Target, osmotically inducible protein OsmC from Crenobacter: MIVATPEPGGWRTRLDNGRDTARADTGPGGEGFSPHELLEAALASCMSMTVRMVAERRGIALADVTVRVWLDRCHPGAPVYDYEVALSGALSAIERRVLLAAAARCPVRRTLDATATFREHDAGPG

Starting binder, an 84-residue miniprotein: NRYDFSPEERAEVVDAIREAAREYLGEDRADEIVDDAIENDVDFLELLNRIAEEAGSEEAAEAAFDAAEDKLDKFGYFDVDPFQ

In silico complex, binder last:
């Protein structure tokens, strides 16, 4: 669970999951990730971790992975997540194909590709 | 690194690989490589490596992977759970 609370002044927002904190803010020039950058970060980190975990489980000698994600919202109701996966190491062509396939199947991508339901809960007084 | 497939799931994956490998190696040679891999419980990546070596190109192994990719996914080959 994430709890979001305002920081004093401006639009900076503390995000707390009970273990760690992060900072959100408005758009470019803010002091933190924008809300849409947090969507990009969720996908990028998921792909990166998934690639590394599949490489370990399948004995693929992956030296490094870099994932770039950018969310295109030019068409409302039809967002596009563009991404690049850069792999380094002594990888065969088939090993590269396996790791790219793993990235494309990361759990967050599947979550973002699903239809969501939004349910409001009453927080009550206080 | 255990295969996470049942014998039935493994058979489905291997059958897809066999069909793709036949297009590059011909039926007799593809079947020989795949049947040996079944008999000796050869790892999926090693099977693909053997197909590439026999064909003399990575293209054959990539085609075999492409043919099996959706079954691999369905049977949990790419499943990792870093996110609870």
């Amino acid at each position: 669970m994430i709890v979001a609370t305002p920081e004093p002044g401006g639009w900076r927002t503390r995000l707390d999951n009970g273990r760690d904190t992060a900072r959100a803010d408005t758009g470019p020039g803010g002091e933190g990730f924008s809300p849409h950058e947090l969507l990009e970060a969720a996908l990028a980190s998921c792909m990166s971790m998934t690639v590394r975990m599949v490489a370990e489980r399948r004995g693929i000698a992956l030296a490094d992975v870099t994932v770039r994600v950018w969310l295109d919202r030019c068409h409302p109701g039809a967002p596009v997540y563009d991404y690049e996966v850069a792999l380094s190491g002594a990888l065969s062509a088939i090993e590269r194909r396996v790791l790219l396939a793993a990235a494309a199947r990361c759990p967050v991508r599947r979550t973002l590709d699903a239809t969501a339901t939004f349910r409001e809960h009453d927080a009550g007084p206080g | 690194n255990r295969y996470d497939f049942s014998p039935e799931e493994r058979a489905e994956v291997v059958d897809a690989i066999r069909e793709a490998a036949r297009e590059y190696l011909g039926e007799d040679r593809a079947d020989e490589i795949v049947d040996d891999a079944i008999e000796n419980d050869v790892d999926f990546l090693e099977l693909l490596n053997r197909i590439a070596e026999e064909a003399g190109s990575e293209e054959a192994a990539e085609a075999a992977f492409d043919a099996a990719e959706d079954k691999l996914d369905k049977f949990g080959y790419f499943d990792v759970d870093p996110f609870q």

The site is mostly helical. One stretch of the target presents Thr50, Met53, Val54, Arg57 and Arg58, followed by loop residue Ile60. Another presents nonpolar Ala93, Ile94, Val98, Ala101 and Ala102, with positively charged Arg97, Arg105 and Arg110 nearby. The starting binder meets them mainly through helices 3 and 4 and its C-terminal loop.

All structures and binding outcomes here come from computation, not experiment. Each candidate is made from the best design so far, called the parent, and compared with it. Edits are always to the binder.

## Candidate 1

Asparagine 1 to serine, glutamate 58 to alanine and phenylalanine 78 to leucine together rank lower than the parent. In the C-terminal loop, Phe78 rests on the target's Ala101, Ala102 and Arg105, whereas leucine only grazes this area. Ala58, in helix 4, nearly loses touch with the target's Ala93, and position 1 stays peripheral. Lost packing is a plausible cause, though no single edit can be blamed.

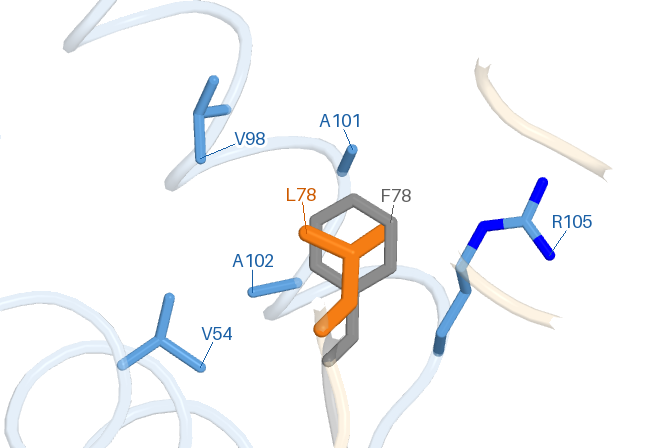
Phenylalanine 78 to leucine near the target's Ala101, Ala102 and Arg105, with the old side chain gray, the new one orange and target residues blue. In every panel, a dashed line is a polar contact in that particular model; the text follows the consensus of the predictions, so the two can differ.

## Candidate 2

Tyrosine 77 to tryptophan leaves computed binding about level. This loop residue keeps its backbone hydrogen bond and packing with the target's Arg58, and the larger ring also reaches Val98. Elsewhere, the binder's Asp4 loses its salt bridge to Arg57, perhaps offsetting the gain. The edit is not kept.

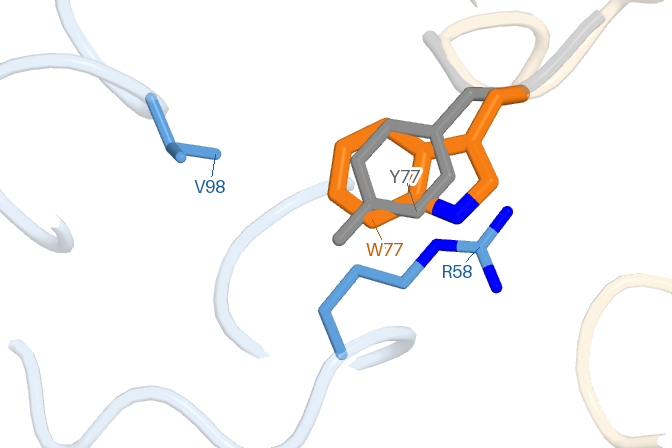
Tyrosine 77 to tryptophan, with the target's Arg58 and Val98.

## Candidate 3

With leucine 48 to alanine, glycine 76 to serine and tyrosine 77 to phenylalanine, the design underperforms in silico. Ala48, in helix 3, still meets the target's Ile94, Ser76 remains marginal, and Phe77 holds the target's Arg58 while adding Val98. The binder's Asp70 loses a salt bridge to Arg105, but the contacts single out no edit as the cause.

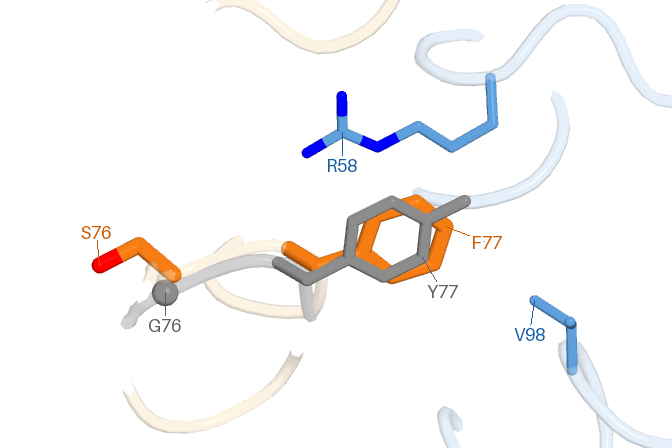
Tyrosine 77 to phenylalanine and glycine 76 to serine, with the target's Arg58 and Val98.

## Candidate 4

Glutamate 62 to leucine makes a better predicted binder. From helix 4, the glutamate only brushes the target's Ala93, Ile94 and Arg97, while leucine packs against them. A hydrocarbon side chain probably suits this patch, which offers nonpolar residues and the aliphatic stem of an arginine. This candidate becomes the parent.

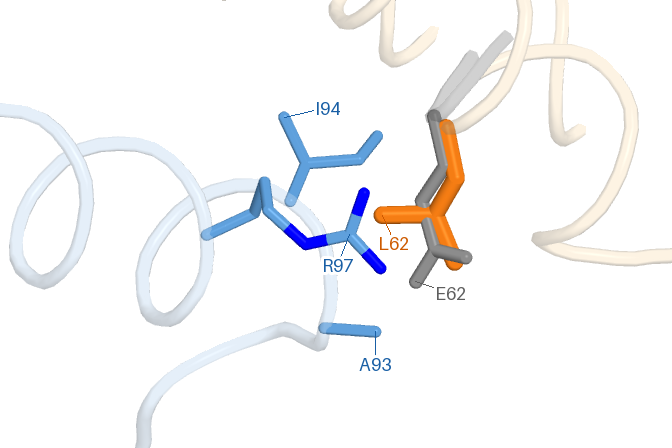
Glutamate 62 to leucine, with the target's Ala93, Ile94 and Arg97.

## Candidate 5

Lysine 71 to leucine ranks about even with the parent. Neither side chain at this helix 4 position has lasting contact with the target. Elsewhere, the binder's Phe83 gains packing on Met53, and its Asp79 loses a backbone hydrogen bond to Arg57. The parent stays.

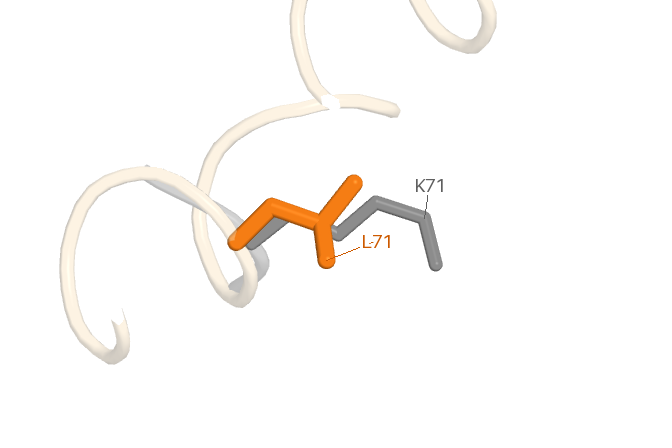
Lysine 71 to leucine, with no target residue near enough to draw.

## Candidate 6

After phenylalanine 65 to glutamate, the modelled interaction gets much weaker. The ring extends from helix 4 across the target's Arg97, Val98 and Ala101. Glutamate retains only Arg97, now with a salt bridge. The new charge pair apparently cannot make up for uncovering the nonpolar surface.

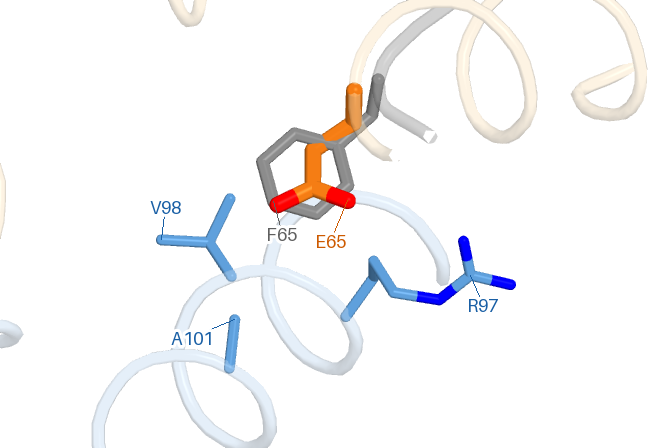
Phenylalanine 65 to glutamate, with the target's Arg97, Val98 and Ala101.

## Candidate 7

Aspartate 81 to proline outperforms the parent in silico. The aspartate has no persistent target contact, and proline only skims the target's Met53 and Pro107. The larger changes are in its loop neighbors: Val80 now packs on the target's Pro107 and Phe83 on Cys46 and Met49, although Pro82 leaves Met53. Proline restricts the backbone, so it may hold the tail in a shape that presents these side chains. This candidate is the new parent.

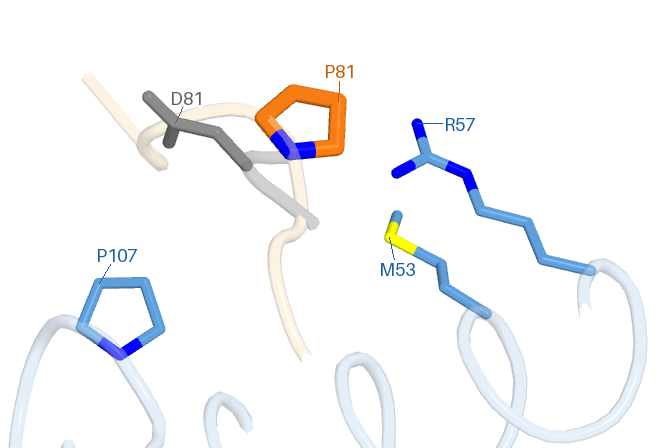
Aspartate 81 to proline, with the target's Met53, Arg57 and Pro107.

## Candidate 8

Computed binding goes down sharply with leucine 62 to tyrosine, tyrosine 77 to isoleucine and phenylalanine 78 to leucine. In the parent, these residues cover the target's surface around Ile94, Arg58 and Ala101, respectively. The candidate cannot be placed reliably on the target, so its contacts cannot explain the drop or assign it to one edit.

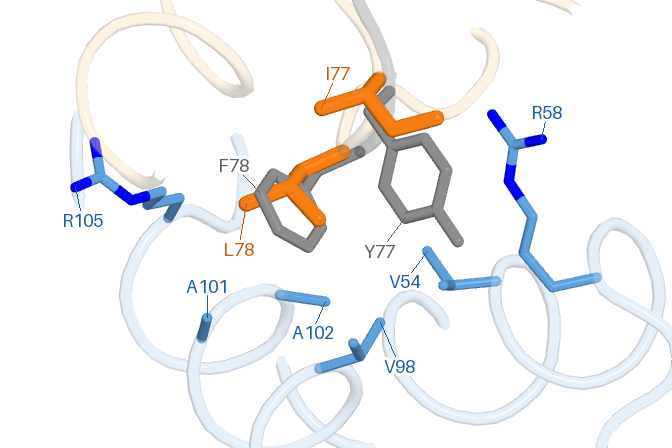
Phenylalanine 78 to leucine and tyrosine 77 to isoleucine, with target residues including Arg58, Ala101 and Arg105.

## Candidate 9

Glutamate 58 to arginine gives a poorer predicted binder. Both side chains lie against the target's Ala93, so the contacts offer no explanation. One possibility is that swapping a negative charge for a positive one is unfavorable near an arginine-rich surface.

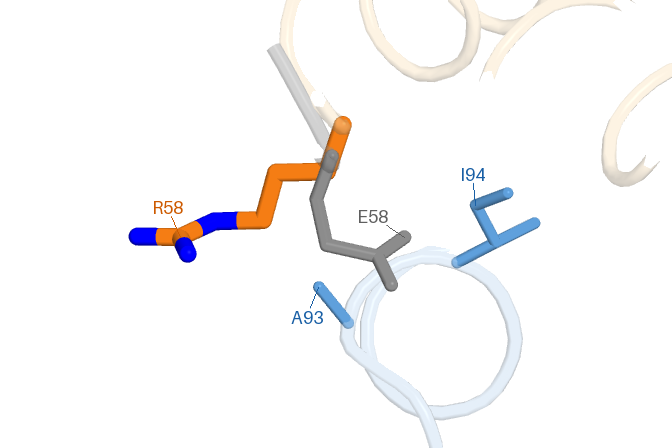
Glutamate 58 to arginine, with the target's Ala93 and Ile94.

## Candidate 10

The combination of glutamate 58 to leucine, leucine 62 to glutamine and aspartate 73 to alanine ranks lower. All sit in helix 4. Leu58 still meets the target's Ala93, but polar Gln62 gives up Ala93 and Ile94, keeping only Arg97. Ala73 touches the target's Arg105 but cannot form the aspartate's salt bridges to Arg105 and Arg110. Either loss could contribute.

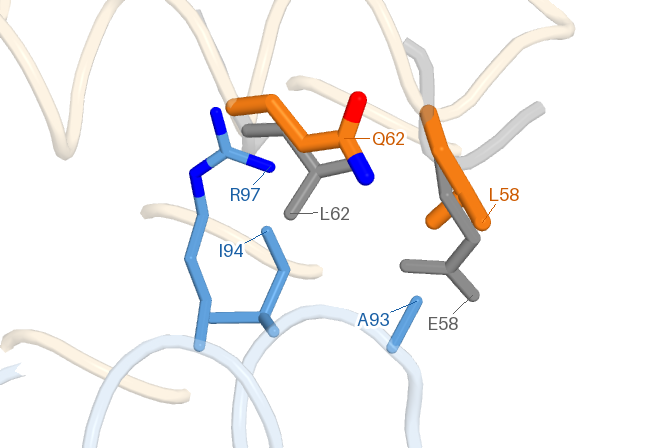
Leucine 62 to glutamine and glutamate 58 to leucine, with the target's Ala93, Ile94 and Arg97.

## Candidate 11

Tyrosine 77 to alanine weakens the modelled interaction. The backbone hydrogen bond to the target's Arg58 survives, but the ring's packing is gone. The binder's Asp43 gains a salt bridge to that arginine and its Phe44 packs on it, seemingly without making up the difference. This suggests that the side chain at 77 matters as well as the backbone.

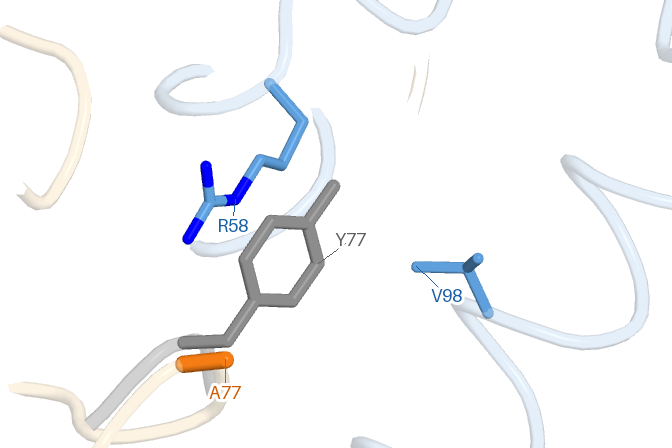
Tyrosine 77 to alanine, with the target's Arg58 and Val98.

## Candidate 12

With leucine 62 to isoleucine, predicted binding is essentially unchanged. Isoleucine keeps the target's Ala93 and Ile94 but not Arg97. The binder's Glu69 picks up a salt bridge to Arg97 while leaving Ala101, and its Phe65 gains Ile94. A nonpolar side chain of similar size appears to serve equally well, and the parent keeps leucine.

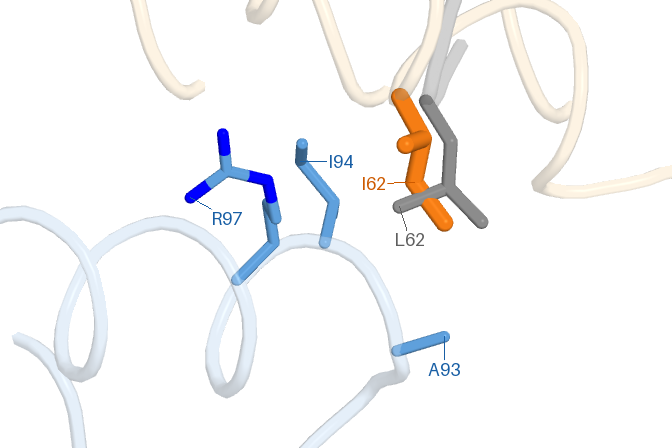
Leucine 62 to isoleucine, with the target's Ala93, Ile94 and Arg97.

## Candidate 13

Leucine 45 to alanine performs about as well as the parent in silico. Packing from helix 3 on the target's Ile60 fades to a light touch, and the binder's Leu62 and Glu69 lose Ala93 and Ala101, respectively. New contacts may compensate: the binder's Asp43 forms a salt bridge to Arg58, and its Asn49 a hydrogen bond to Ser92. The edit is not carried forward.

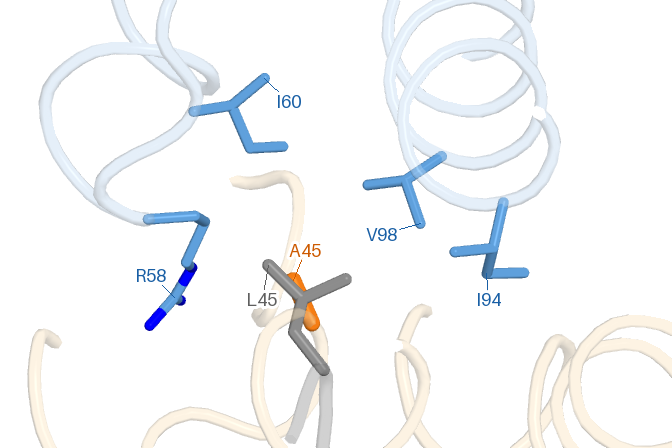
Leucine 45 to alanine, with the target's Arg58, Ile60, Ile94 and Val98.

## Candidate 14

Glutamate 58 to isoleucine, leucine 62 to tyrosine and phenylalanine 78 to tyrosine make a far poorer predicted binder. Ile58 gains the target's Ile94 as Tyr62 loses it, and Tyr78 keeps the phenylalanine's partners. These modest shifts do not account for the size of the drop. Bulk at 62 or a hydroxyl against nonpolar surface at 78 might be costly, but neither is tested alone.

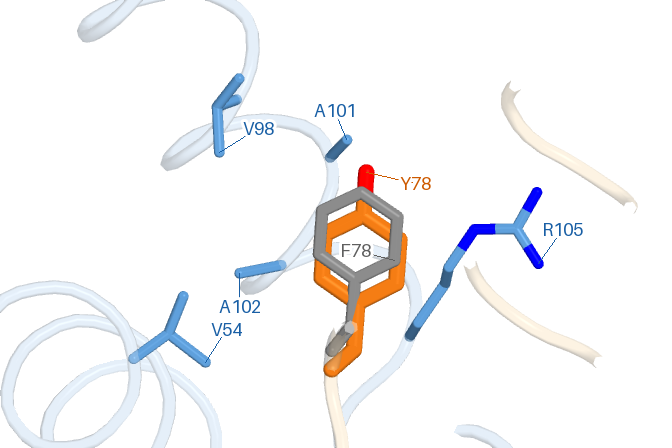
Phenylalanine 78 to tyrosine, with target residues including Ala101, Ala102 and Arg105.

## Candidate 15

Aspartate 73 to leucine lowers computed binding. Leucine still lies against the target's Arg105, but the salt bridges to Arg105 and Arg110 vanish. The binder's Asp70 also loses its bridge to Arg105, and its Glu69 no longer packs on Ala101 or Arg105. As alanine also lacks these bridges in candidate 10, negative charge is probably what this position supplies.

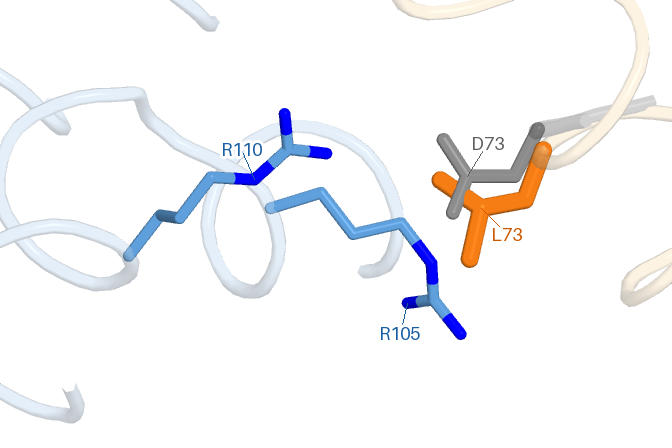
Aspartate 73 to leucine, with the target's Arg105 and Arg110.

## Candidate 16

Phenylalanine 78 to isoleucine ranks far below the parent. Isoleucine retains the target's Ala101 and Arg105 but no longer reaches Ala102. A broad, flat ring probably covers the shallow surface over these alanines better than a branched chain can, which would also fit the leucine variants.

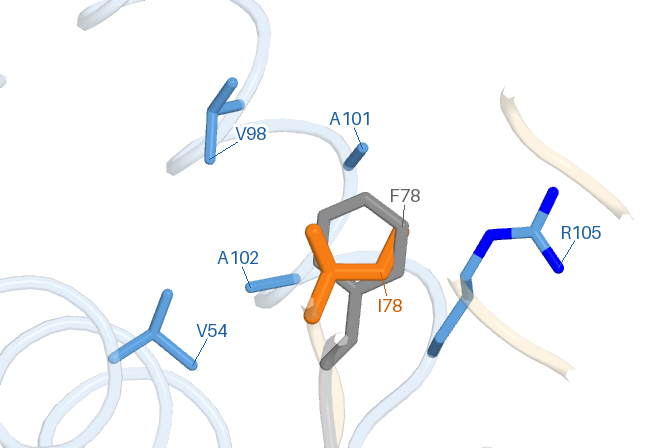
Phenylalanine 78 to isoleucine, with target residues including Ala101, Ala102 and Arg105.

## Candidate 17

Aspartate 66 to glutamate leaves the modelled interaction about as strong. Either acid reaches from helix 4 to form a salt bridge with the target's Arg97, although the binder's Leu62 slips off Ala93. The extra length seems to matter little, and the parent stays.

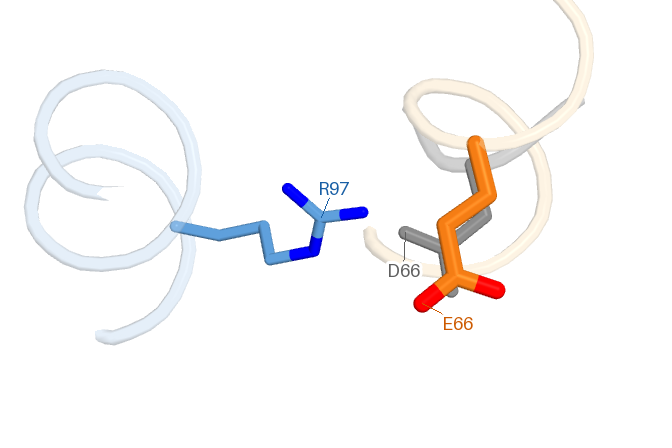
Aspartate 66 to glutamate, with the target's Arg97.

## Candidate 18

Computed binding goes up with tyrosine 3 to aspartate, valine 14 to leucine and asparagine 49 to histidine. In helix 3, Asn49 only grazes the target's Ile94, whereas histidine packs on Ile94 and Glu95 and hydrogen bonds to Ser92, as a polar ring can. In the N-terminal loop, Asp3 makes a backbone hydrogen bond to the target's Arg58 that Tyr3 lacks, and the binder's Arg2 gains hydrogen bonds to Arg57 and Arg58. Position 14, in helix 1, stays off the interface, and the binder's Glu69 loses Ala101. Either new set of contacts may help, but their effects cannot be separated. All three edits are kept.

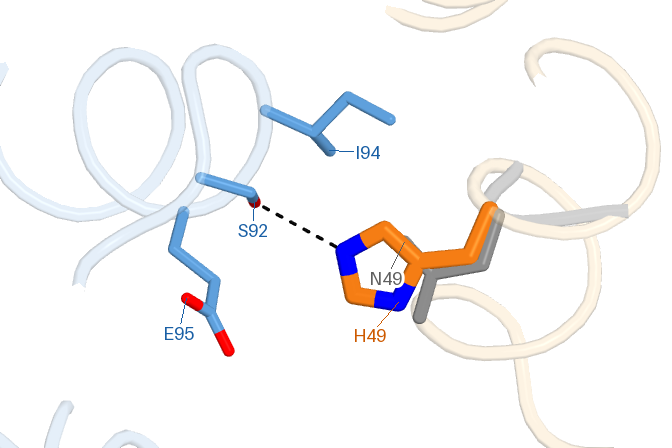
Asparagine 49 to histidine, with the target's Ser92, Ile94 and Glu95.

## Final design

Candidate 18 is the best overall, carrying Asp3, Leu14, His49, Leu62 and Pro81. It ranks far above the start, and its interface is predicted with confidence.

Final sequence: NRDDFSPEERAEVLDAIREAAREYLGEDRADEIVDDAIENDVDFLELLHRIAEEAGSEEAALAAFDAAEDKLDKFGYFDVPPFQ

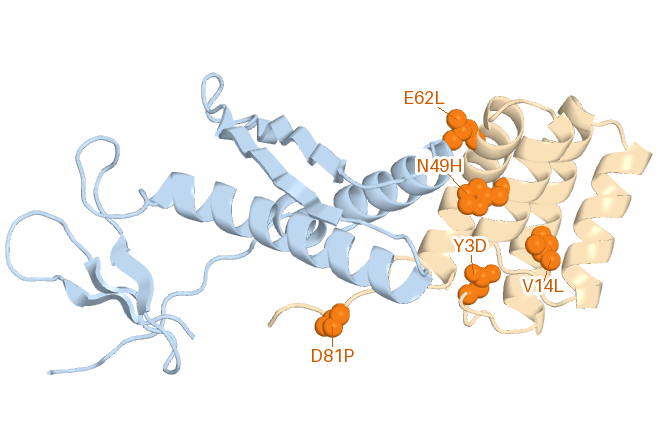
The whole final complex, with the target pale blue, the binder pale orange and side chains that differ from the start as orange spheres.

## What the target wants

The predictions favor nonpolar packing bordered by acids. Binder Phe65 and Phe78 cover the target's surface around Val98, Ala101 and Ala102, and leucine or isoleucine at 62 covers Ala93 and Ile94. Aspartate at 73 pairs with the target's Arg105 and Arg110, supported by Glu69, while either acid at 66 serves Arg97.

Tyrosine or tryptophan at binder position 77 suits the target's Arg58. Proline at 81 is favored, probably because it positions Val80 and Phe83 around the target's Met53 and Pro107. His49 and the N-terminal hydrogen bonds extend the interface, though they are supported only as part of a combined change.

In the binder, the predictions argue against glutamate at 65, isoleucine at 78, leucine at 73, alanine at 77 and arginine at 58. Tyrosine or glutamine at 62 and leucine or tyrosine at 78 are suspect, but appear only alongside other edits.